Designing a minibinder for a Weeksellaceae DUF2147 protein

How can a small helical protein cover a surface that is part oily and part charged? This site, on a DUF2147 domain-containing protein from Weeksellaceae, mixes tryptophans and aliphatic side chains with aspartates, lysines and arginines. A binder must bury the first group without stripping the second of water and leaving it unpaired.

Target sequence: MKKNWLLFLLLCSIAISAQYSEDDVLGKWIAEDRSVAVEVFKVNQNFRAKVVWFDDRLGSGIPMHERKDTDNPNPKLRHRKIIGMEILEGLKYKPGSQSWENGKIYDATSGRYWDSSARITKTGLLKVRGYWKFKWIGKTMTFIKINESSFTKK

Starting binder, 70 residues: QNEKKNETKRQDREFERLKKKVSEFEEREKEAEERGDADYFTAKEMKKFKKAMSRAFRAAFRGLVAIVRQ

Modelled complex:
Amino acid sequence: MKKNWLLFLLLCSIAISAQYSEDDVLGKWIAEDRSVAVEVFKVNQNFRAKVVWFDDRLGSGIPMHERKDTDNPNPKLRHRKIIGMEILEGLKYKPGSQSWENGKIYDATSGRYWDSSARITKTGLLKVRGYWKFKWIGKTMTFIKINESSFTKK
Amino acid sequence: QNEKKNETKRQDREFERLKKKVSEFEEREKEAEERGDADYFTAKEMKKFKKAMSRAFRAAFRGLVAIVRQ
């Protein structure tokens, strides 16, 4: 019966249709409003992100490399430079949903970690969601991939 | 510095409000399950609850904006 090969081709098409592998999230990403950029990196199977740039004309005006996490409710953390600060951690790739799940995102104003997930859209945008309890109680931040040559040092 | 501490306090109050709203939502679900009633909310009620809780969360969590405001 020829119908069995149609089902096989459909299953193969589903397997081939994965647009993004787990390493496609790696690298540098700038927020849609261009206020901040992060670098996503992997340690073992655990995806993390750190701040690598921000528009230091905003806020206090203190230069990017000298600005610190002075608003942190925990006094022991206030001395940390913003550059290099990790804001995403614990994300693990889930092939079934083609997403990075079960992470945490750091909120410097409250000093809290919220739950986090991420995905890459069909147009190549990184959507990072911070949420609490359920994914639908959350906020999504959108990032654009940075080519290394377009991002000069300050 | 007092303005920045006031923003932290505001965010904490908004998170406490969110926790209360979610607790009320979960209590209603639990009571319906104990009765064996599958009708937790109408579609309209569910939309209103989700919108209110999402709005409260966005008031509590401003994303990465705190980084650029320091």

Every structure and outcome here is a model's prediction, and none is a laboratory measurement. Each design mutates the binder and is compared with the baseline, the leading design at that point.

1. What does Lys50Leu do where the binder's second helix meets target Trp136? The design is inferior by the score, so the baseline stands. Leucine still reaches the tryptophan, but binder Ser54 loses its hydrogen bond to that residue's backbone. Lysine's long chain and charged tip may suit the ring better.

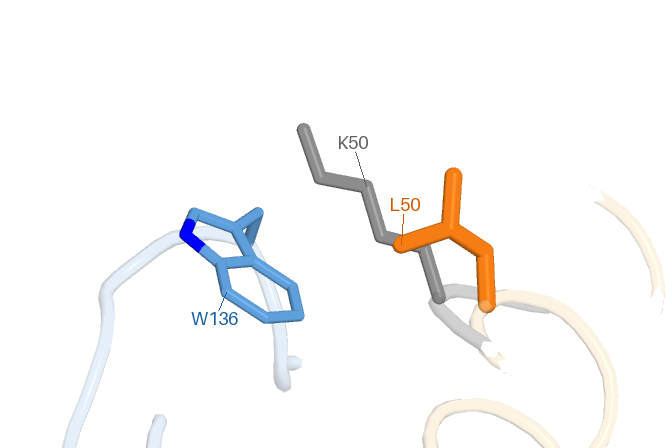
Lys50Leu beside target Trp136, with the old side chain gray, the new one orange and target residues blue. Each close-up shows one of several predicted models, with close polar atoms joined by dashes; some don't hold up in repeat predictions, and the text doesn't count them.

2. Does Ser23Ala matter, at a first-helix position with no lasting hold on the target? The score is essentially level, and the mutation is not kept. Alanine makes no regular contact either, which probably explains the indifference.

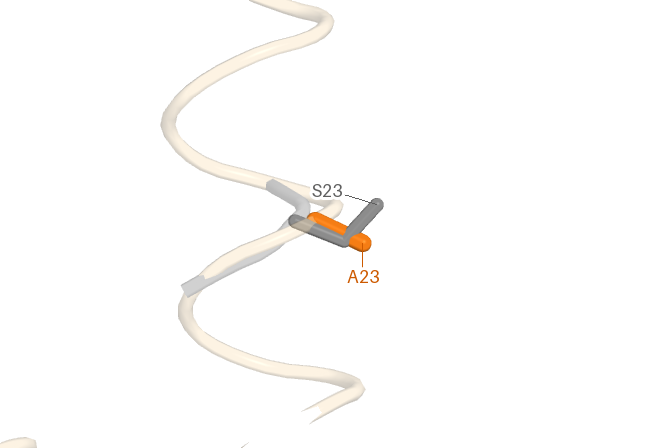
Ser23Ala, with no target residue near enough to draw.

3. How does Phe15Leu fare, replacing a first-helix ring that lies against target Arg112, Trp114 and Trp132? By the model, it is much less likely to bind. Leucine keeps the first two partners but loses Trp132, and binder Gln11 leaves target Thr109. Spanning both tryptophans seems to take a broad hydrophobic ring.

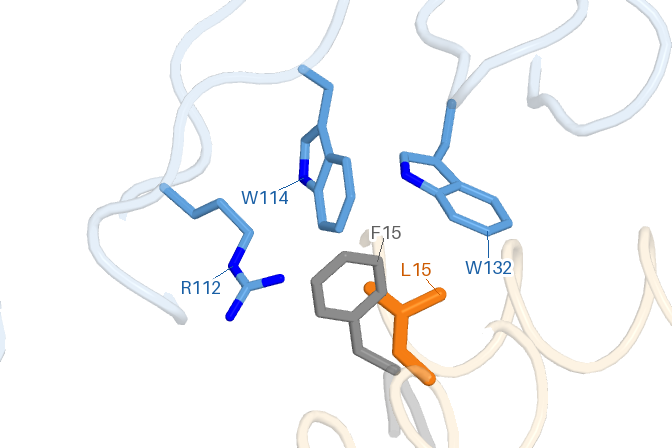
Phe15Leu with target Arg112, Trp114 and Trp132.

4. What follows from Gly63Leu, in the loop before the third helix, where glycine only grazes target Lys139 and Met141? The score is far inferior. Leucine gains contact with target Ile105 and Met141, but neighboring binder Leu64 loses target Ile87 and Phe143. The added bulk, or the loss of glycine's backbone freedom, probably unseats that neighbor.

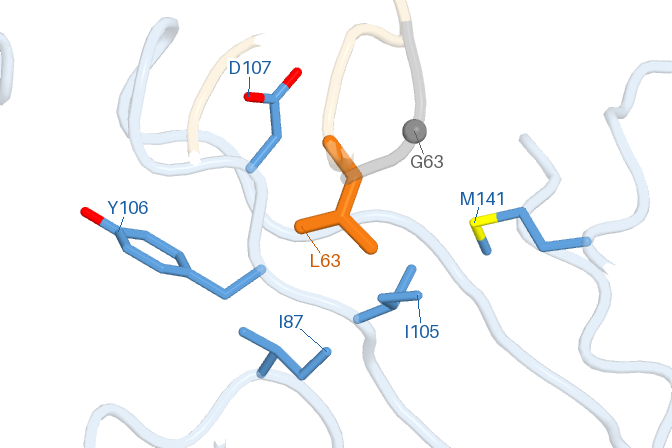
Gly63Leu near target Ile87, Ile105, Asp107 and Met141.

5. What about Phe61His, at a loop residue nestled among target Ile105, Asp107, Trp114, Lys139 and Met141? The model finds binding much less likely. Histidine hydrogen-bonds to Asp107 and Trp114 but gives up the other three partners. The new polar bonds apparently cannot repay the lost hydrophobic burial.

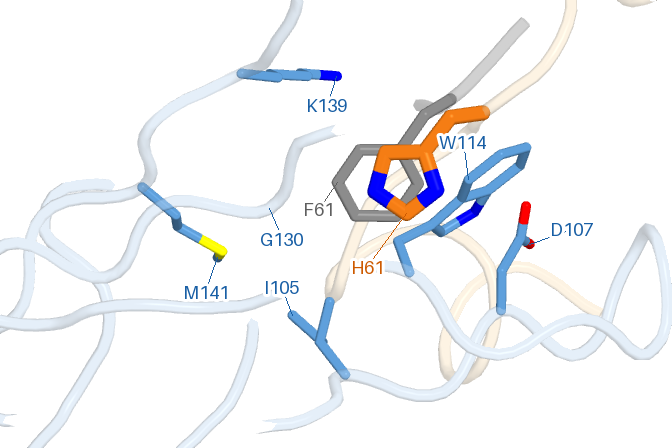
Phe61His among target Ile105, Asp107, Trp114, Lys139 and Met141.

6. How is Val68Glu received in the third helix, where valine touches target Phe54 and bonds through its backbone to target Arg67? It is inferior by the score. Glutamate keeps both interactions and adds target Ser35 and Leu58, yet forms no salt bridge. An unpaired charge beside hydrophobic residues is a plausible cost.

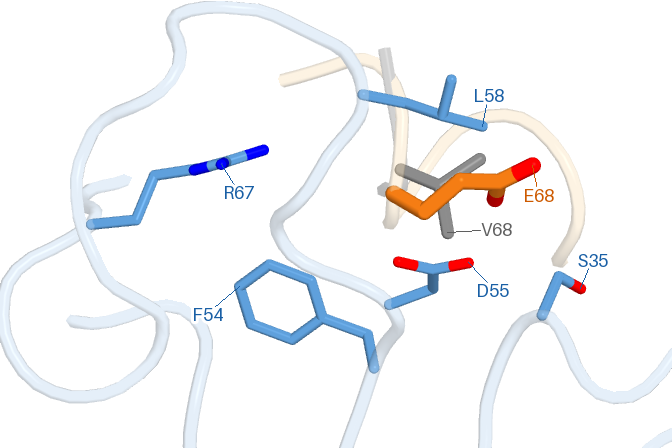
Val68Glu with target Ser35, Phe54, Leu58 and Arg67.

7. What happens with Glu7Arg, Gln11Met, Asp12Ser and Phe25Asp together? In this first helix, Glu7 brushes target Thr109, Gln11 rests against it, Asp12 pairs with target Arg112, and Phe25 meets target Trp136. The design is far inferior by the score, and the model cannot place it reliably. Removing a salt bridge and trading a ring for a charge could both hurt, but no mutation is isolated.

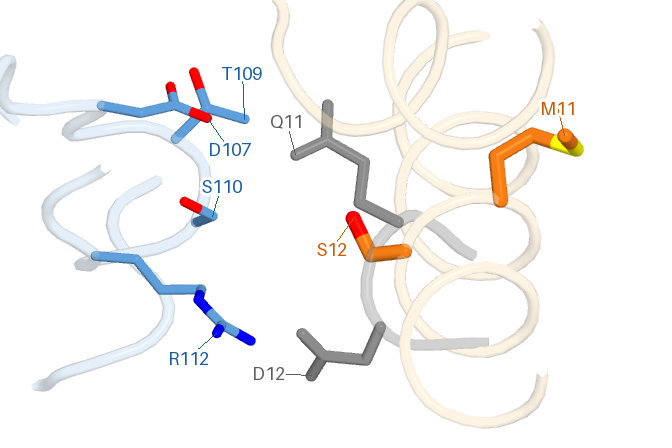
Gln11Met and Asp12Ser near target Asp107, Thr109, Ser110 and Arg112.

8. Does Gln70Asn alter the hold of the binder's last residue, which hydrogen-bonds to target Ser60, Asp69 and Thr70 and touches Asp71? Predicted binding is about as likely as before, and glutamine stays. Asparagine retains only the backbone bonds to Ser60 and adds one to target Arg67, suggesting that glutamine's side-chain contacts count for little.

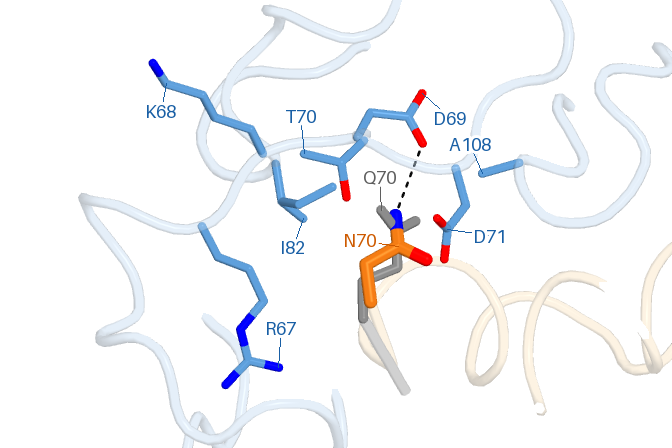
Gln70Asn near target Arg67, Asp69, Thr70 and Asp71.

9. What comes of Leu18Phe, Phe57Leu, Ile67Phe and Gln70Phe? Leu18 touches target Trp132 and Ile137, while Phe57 lies among target Trp114, Gly130 to Trp132 and Ile137 to Lys139. Ile67 meets target Ile82 and Met85, and Gln70 makes the terminal bonds. This design is much less likely to bind, by the model, which gives no dependable arrangement. Shrinking one well-surrounded ring while adding three others may spoil the fit, though blame cannot be divided.

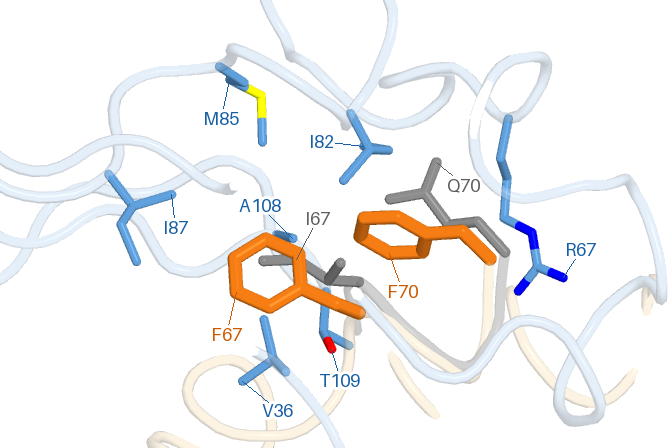
Gln70Phe and Ile67Phe near target Val36, Arg67, Ile82, Met85 and Ile87.

10. How do Gln1Tyr, Gln11Arg, Arg62His and Val68Ser combine? Gln1 skims target Asp71, Gln11 meets target Thr109, and the backbones of Arg62 and Val68 bond to target Lys139 and Arg67, with Val68 also against target Phe54. By the score, the result is far inferior. His62 bonds to target Asp107, Ser68 adds target Ser35, and Tyr1 remains peripheral. Arg11 finds no regular partner, and binder Lys4, Thr8 and Phe15 each lose a contact, so a loosened first helix may be responsible.

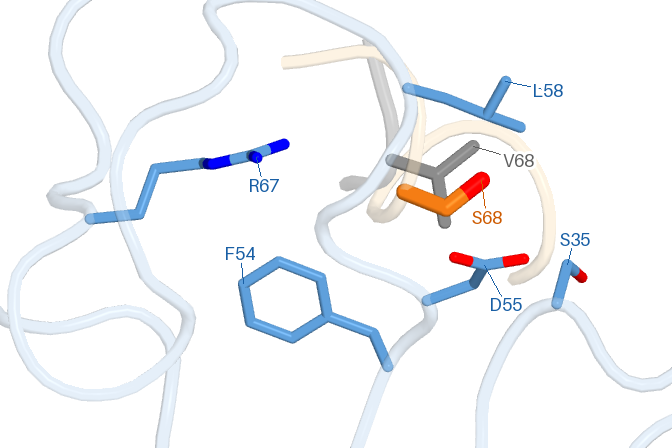
Val68Ser with target Ser35, Phe54, Leu58 and Arg67.

11. What does Arg69Leu change at a third-helix position just within reach of target Gly59 and Ser60? The design is superior by the score and becomes the baseline. Leucine only skims those residues and target Leu58. Far away, binder Gln11 gains hydrogen bonds to target Asp107, Ser110 and Arg112, while binder Arg62 loses its backbone bond. The local contacts do not explain the gain.

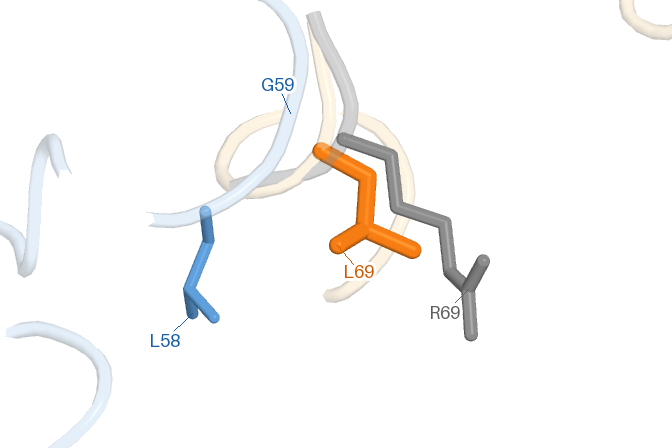
Arg69Leu beside target Leu58 and Gly59.

12. Where do Met53His, Phe57Leu, Leu69Met and Gln70Arg lead? Met53 lies against target Trp136 and Ile137, Phe57 sits between target Trp114 and Trp132, Leu69 grazes target Leu58, and Gln70 bonds around target Ser60. Modelled binding becomes much less likely, and the binder shifts. Arg70 pairs with target Asp71 and Met69 stays marginal, but His53 disengages and Leu57 merely brushes Ile137. Losing the second helix's hydrophobic grip is the likeliest cause, though neither of its mutations is tested alone.

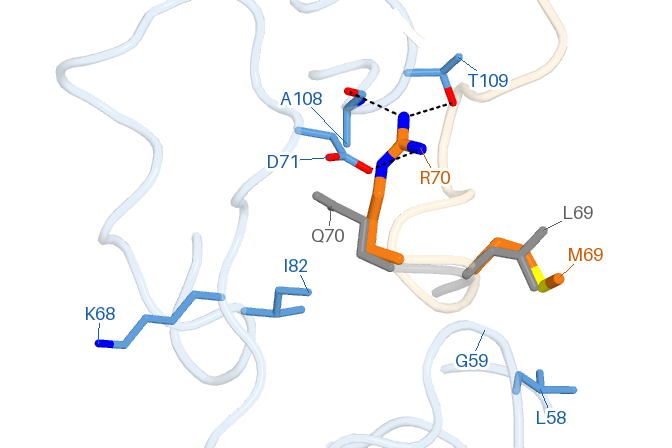
Gln70Arg and Leu69Met near target Leu58, Gly59, Asp71 and Ile82.

13. What is the effect of Ser54Arg, Val65Arg, Ala66Ser and Val68Ala? Ser54 now lightly touches target Trp136 to Gly138, and Val65 has no regular partner. Ala66 meets target Ala108 and Thr109, while Val68 contacts target Val36, Leu58 and Arg67. The model rates this design more likely to bind, and all four mutations enter the baseline. Arg54 lies against Trp136, Arg65 forms a salt bridge with target Asp33, Ser66 bonds to target Asp107, and Ala68 gains a backbone bond to target Gly59. Binder Gln11 loses its recent hydrogen bonds. Better polar pairing and a closer-seated third helix may both help, but the credit belongs to the set.

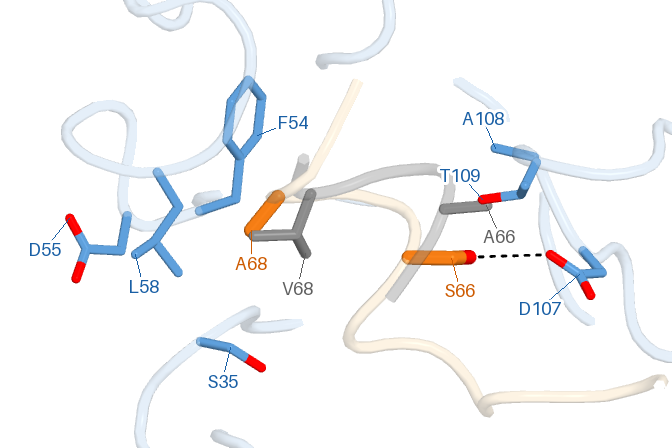
Val68Ala and Ala66Ser near target Ser35, Phe54, Leu58, Asp107 and Ala108.

14. How does Val22Phe play out in the first helix, where valine contacts target Trp132 and Lys133? It proves inferior by the score. The ring also reaches target Phe134 and Trp136, but binder Lys4, Glu7 and Thr8 lose contacts with target Asp71 and Thr109. Bulk here may lever the start of the helix away.

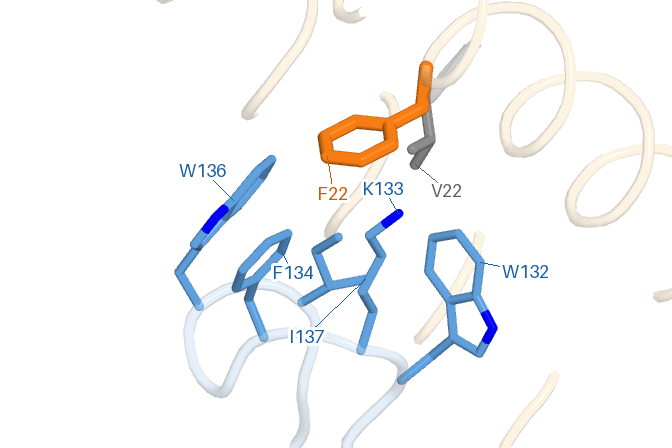
Val22Phe with target Trp132, Lys133, Phe134 and Trp136.

15. What results from Arg54Phe, Arg58Gln, Phe61Tyr and Ile67Glu? Arg54 rests on target Trp136, and Arg58 grazes target Gly138 and Lys139. Phe61 sits among target Ile105, Trp114 and Met141, and Ile67 now meets target Val36, Val51 and Phe54. The design is far inferior by the score, with no trustworthy placement. A hydroxyl and a carboxylate in hydrophobic surroundings are reasonable suspects, neither one proven.

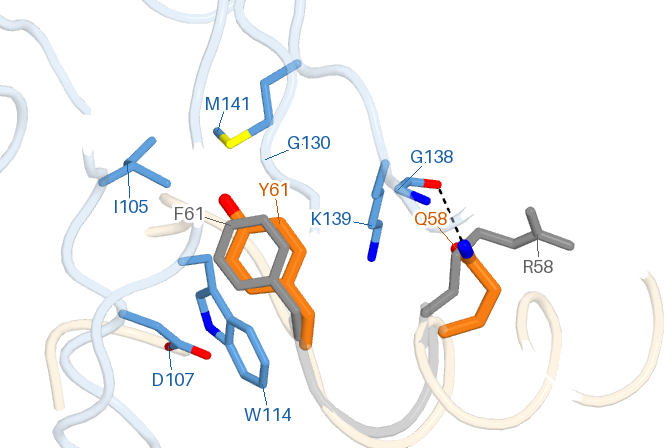
Phe61Tyr and Arg58Gln near target Ile105, Trp114, Lys139 and Met141.

16. And Asp12Glu, Phe15His, Lys50Glu and Arg65Lys? Asp12 and Arg65 form salt bridges with target Arg112 and Asp33, Phe15 spans target Trp114 and Trp132, and Lys50 meets target Trp136. By the model, binding is much less likely. Glu50 still touches Trp136 and Lys65 touches target Ser35, but both salt bridges vanish despite the conserved charges, and His15 loses its hold. The last fits the earlier result with leucine, although the mutations cannot be separated here.

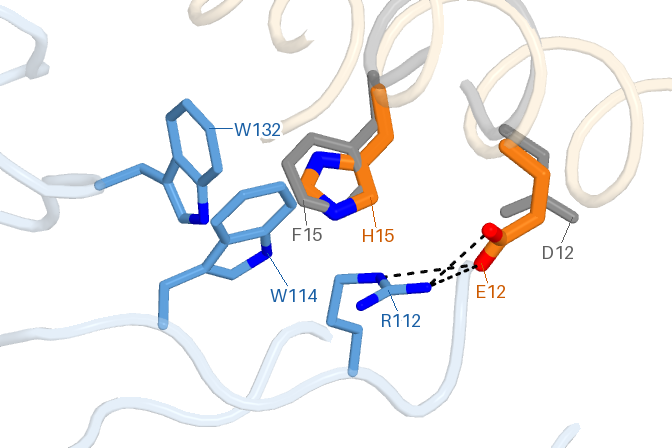
Phe15His and Asp12Glu with target Arg112, Trp114 and Trp132.

17. What does Leu64Phe do in the third helix, where leucine sits in a pocket of target Ile87, Ile105, Met141 and Phe143? The score is inferior to the baseline's. Phenylalanine keeps these partners and adds target Leu88 and Val128, while binder Glu7 leaves target Thr109. The pocket may be crowded, though the contacts alone do not show it.

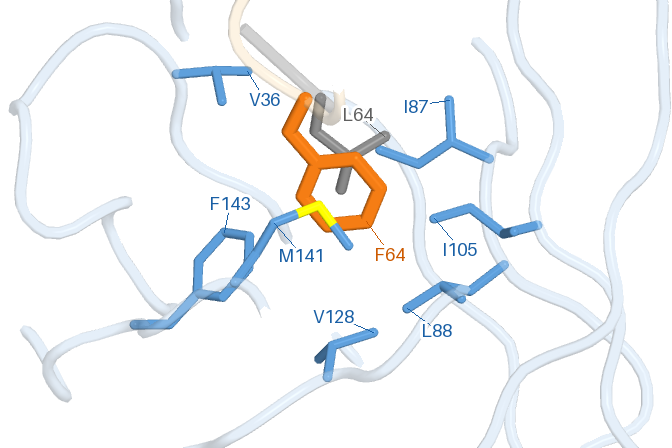
Leu64Phe among target Ile87, Leu88, Ile105, Val128, Met141 and Phe143.

18. How does the charge reversal Arg62Glu affect a loop residue whose backbone bonds to target Lys139? The score hardly moves, so arginine remains. Glu62 keeps that bond and adds another from its backbone to target Asp107. Working through the backbone probably makes this position tolerant of either charge.

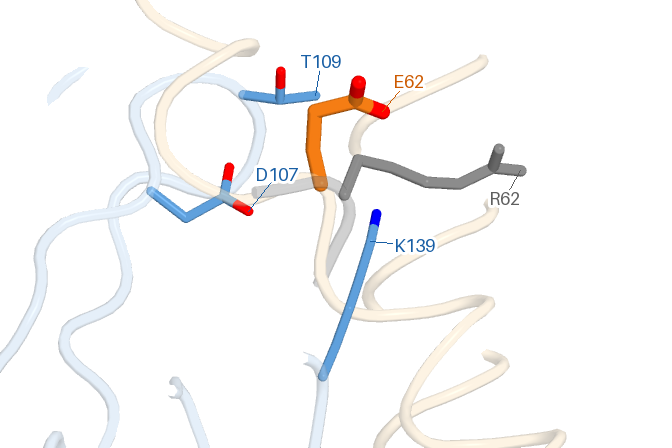
Arg62Glu near target Asp107, Thr109 and Lys139.

The best design overall is design 13, which carries Ser54Arg, Val65Arg, Ala66Ser, Val68Ala and Arg69Leu. It is far superior to the start by the score, and its interface is predicted with confidence.

Final binder: QNEKKNETKRQDREFERLKKKVSEFEEREKEAEERGDADYFTAKEMKKFKKAMRRAFRAAFRGLRSIALQ

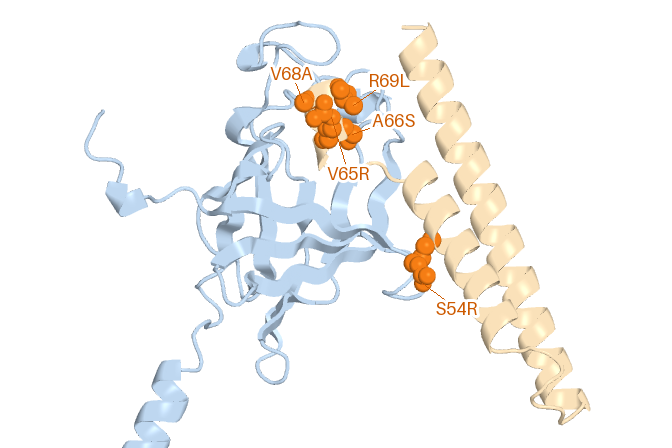
The final complex, with the target pale blue, the binder pale orange and the side chains that differ from the start as orange spheres.

What does this target want from a binder? The predictions favor phenylalanines at binder positions 15, 57 and 61, gathered around target Trp114 and reaching toward Trp132 and Met141. Single mutations support 15 and 61, while the case for 57 rests on its contacts and on combined mutations. Binder Leu18 and Met53 cover target Ile137, and Leu64 and Ile67 supply aliphatic side chains to the patch running from target Met141 to Phe54. Glycine at 63 and valine at 22 are preferred to the larger residues tried, as is leucine at 64.

Around this core, the favored design pairs binder Lys4, Asp12, Glu26 and Arg65 with target Asp71, Arg112, Lys133 and Asp33. It sets the long basic side chains of Lys50 and Arg54 against target Trp136 and ends with Ser66, Ala68 and Leu69, though of these three only leucine is supported on its own. Binder positions 23, 62 and 70 tolerate the single mutations tried. The model disfavors smaller or more polar replacements for the core rings, an unpaired acid at 68, and bulk added where the fit already looks close, even when it brings extra contacts.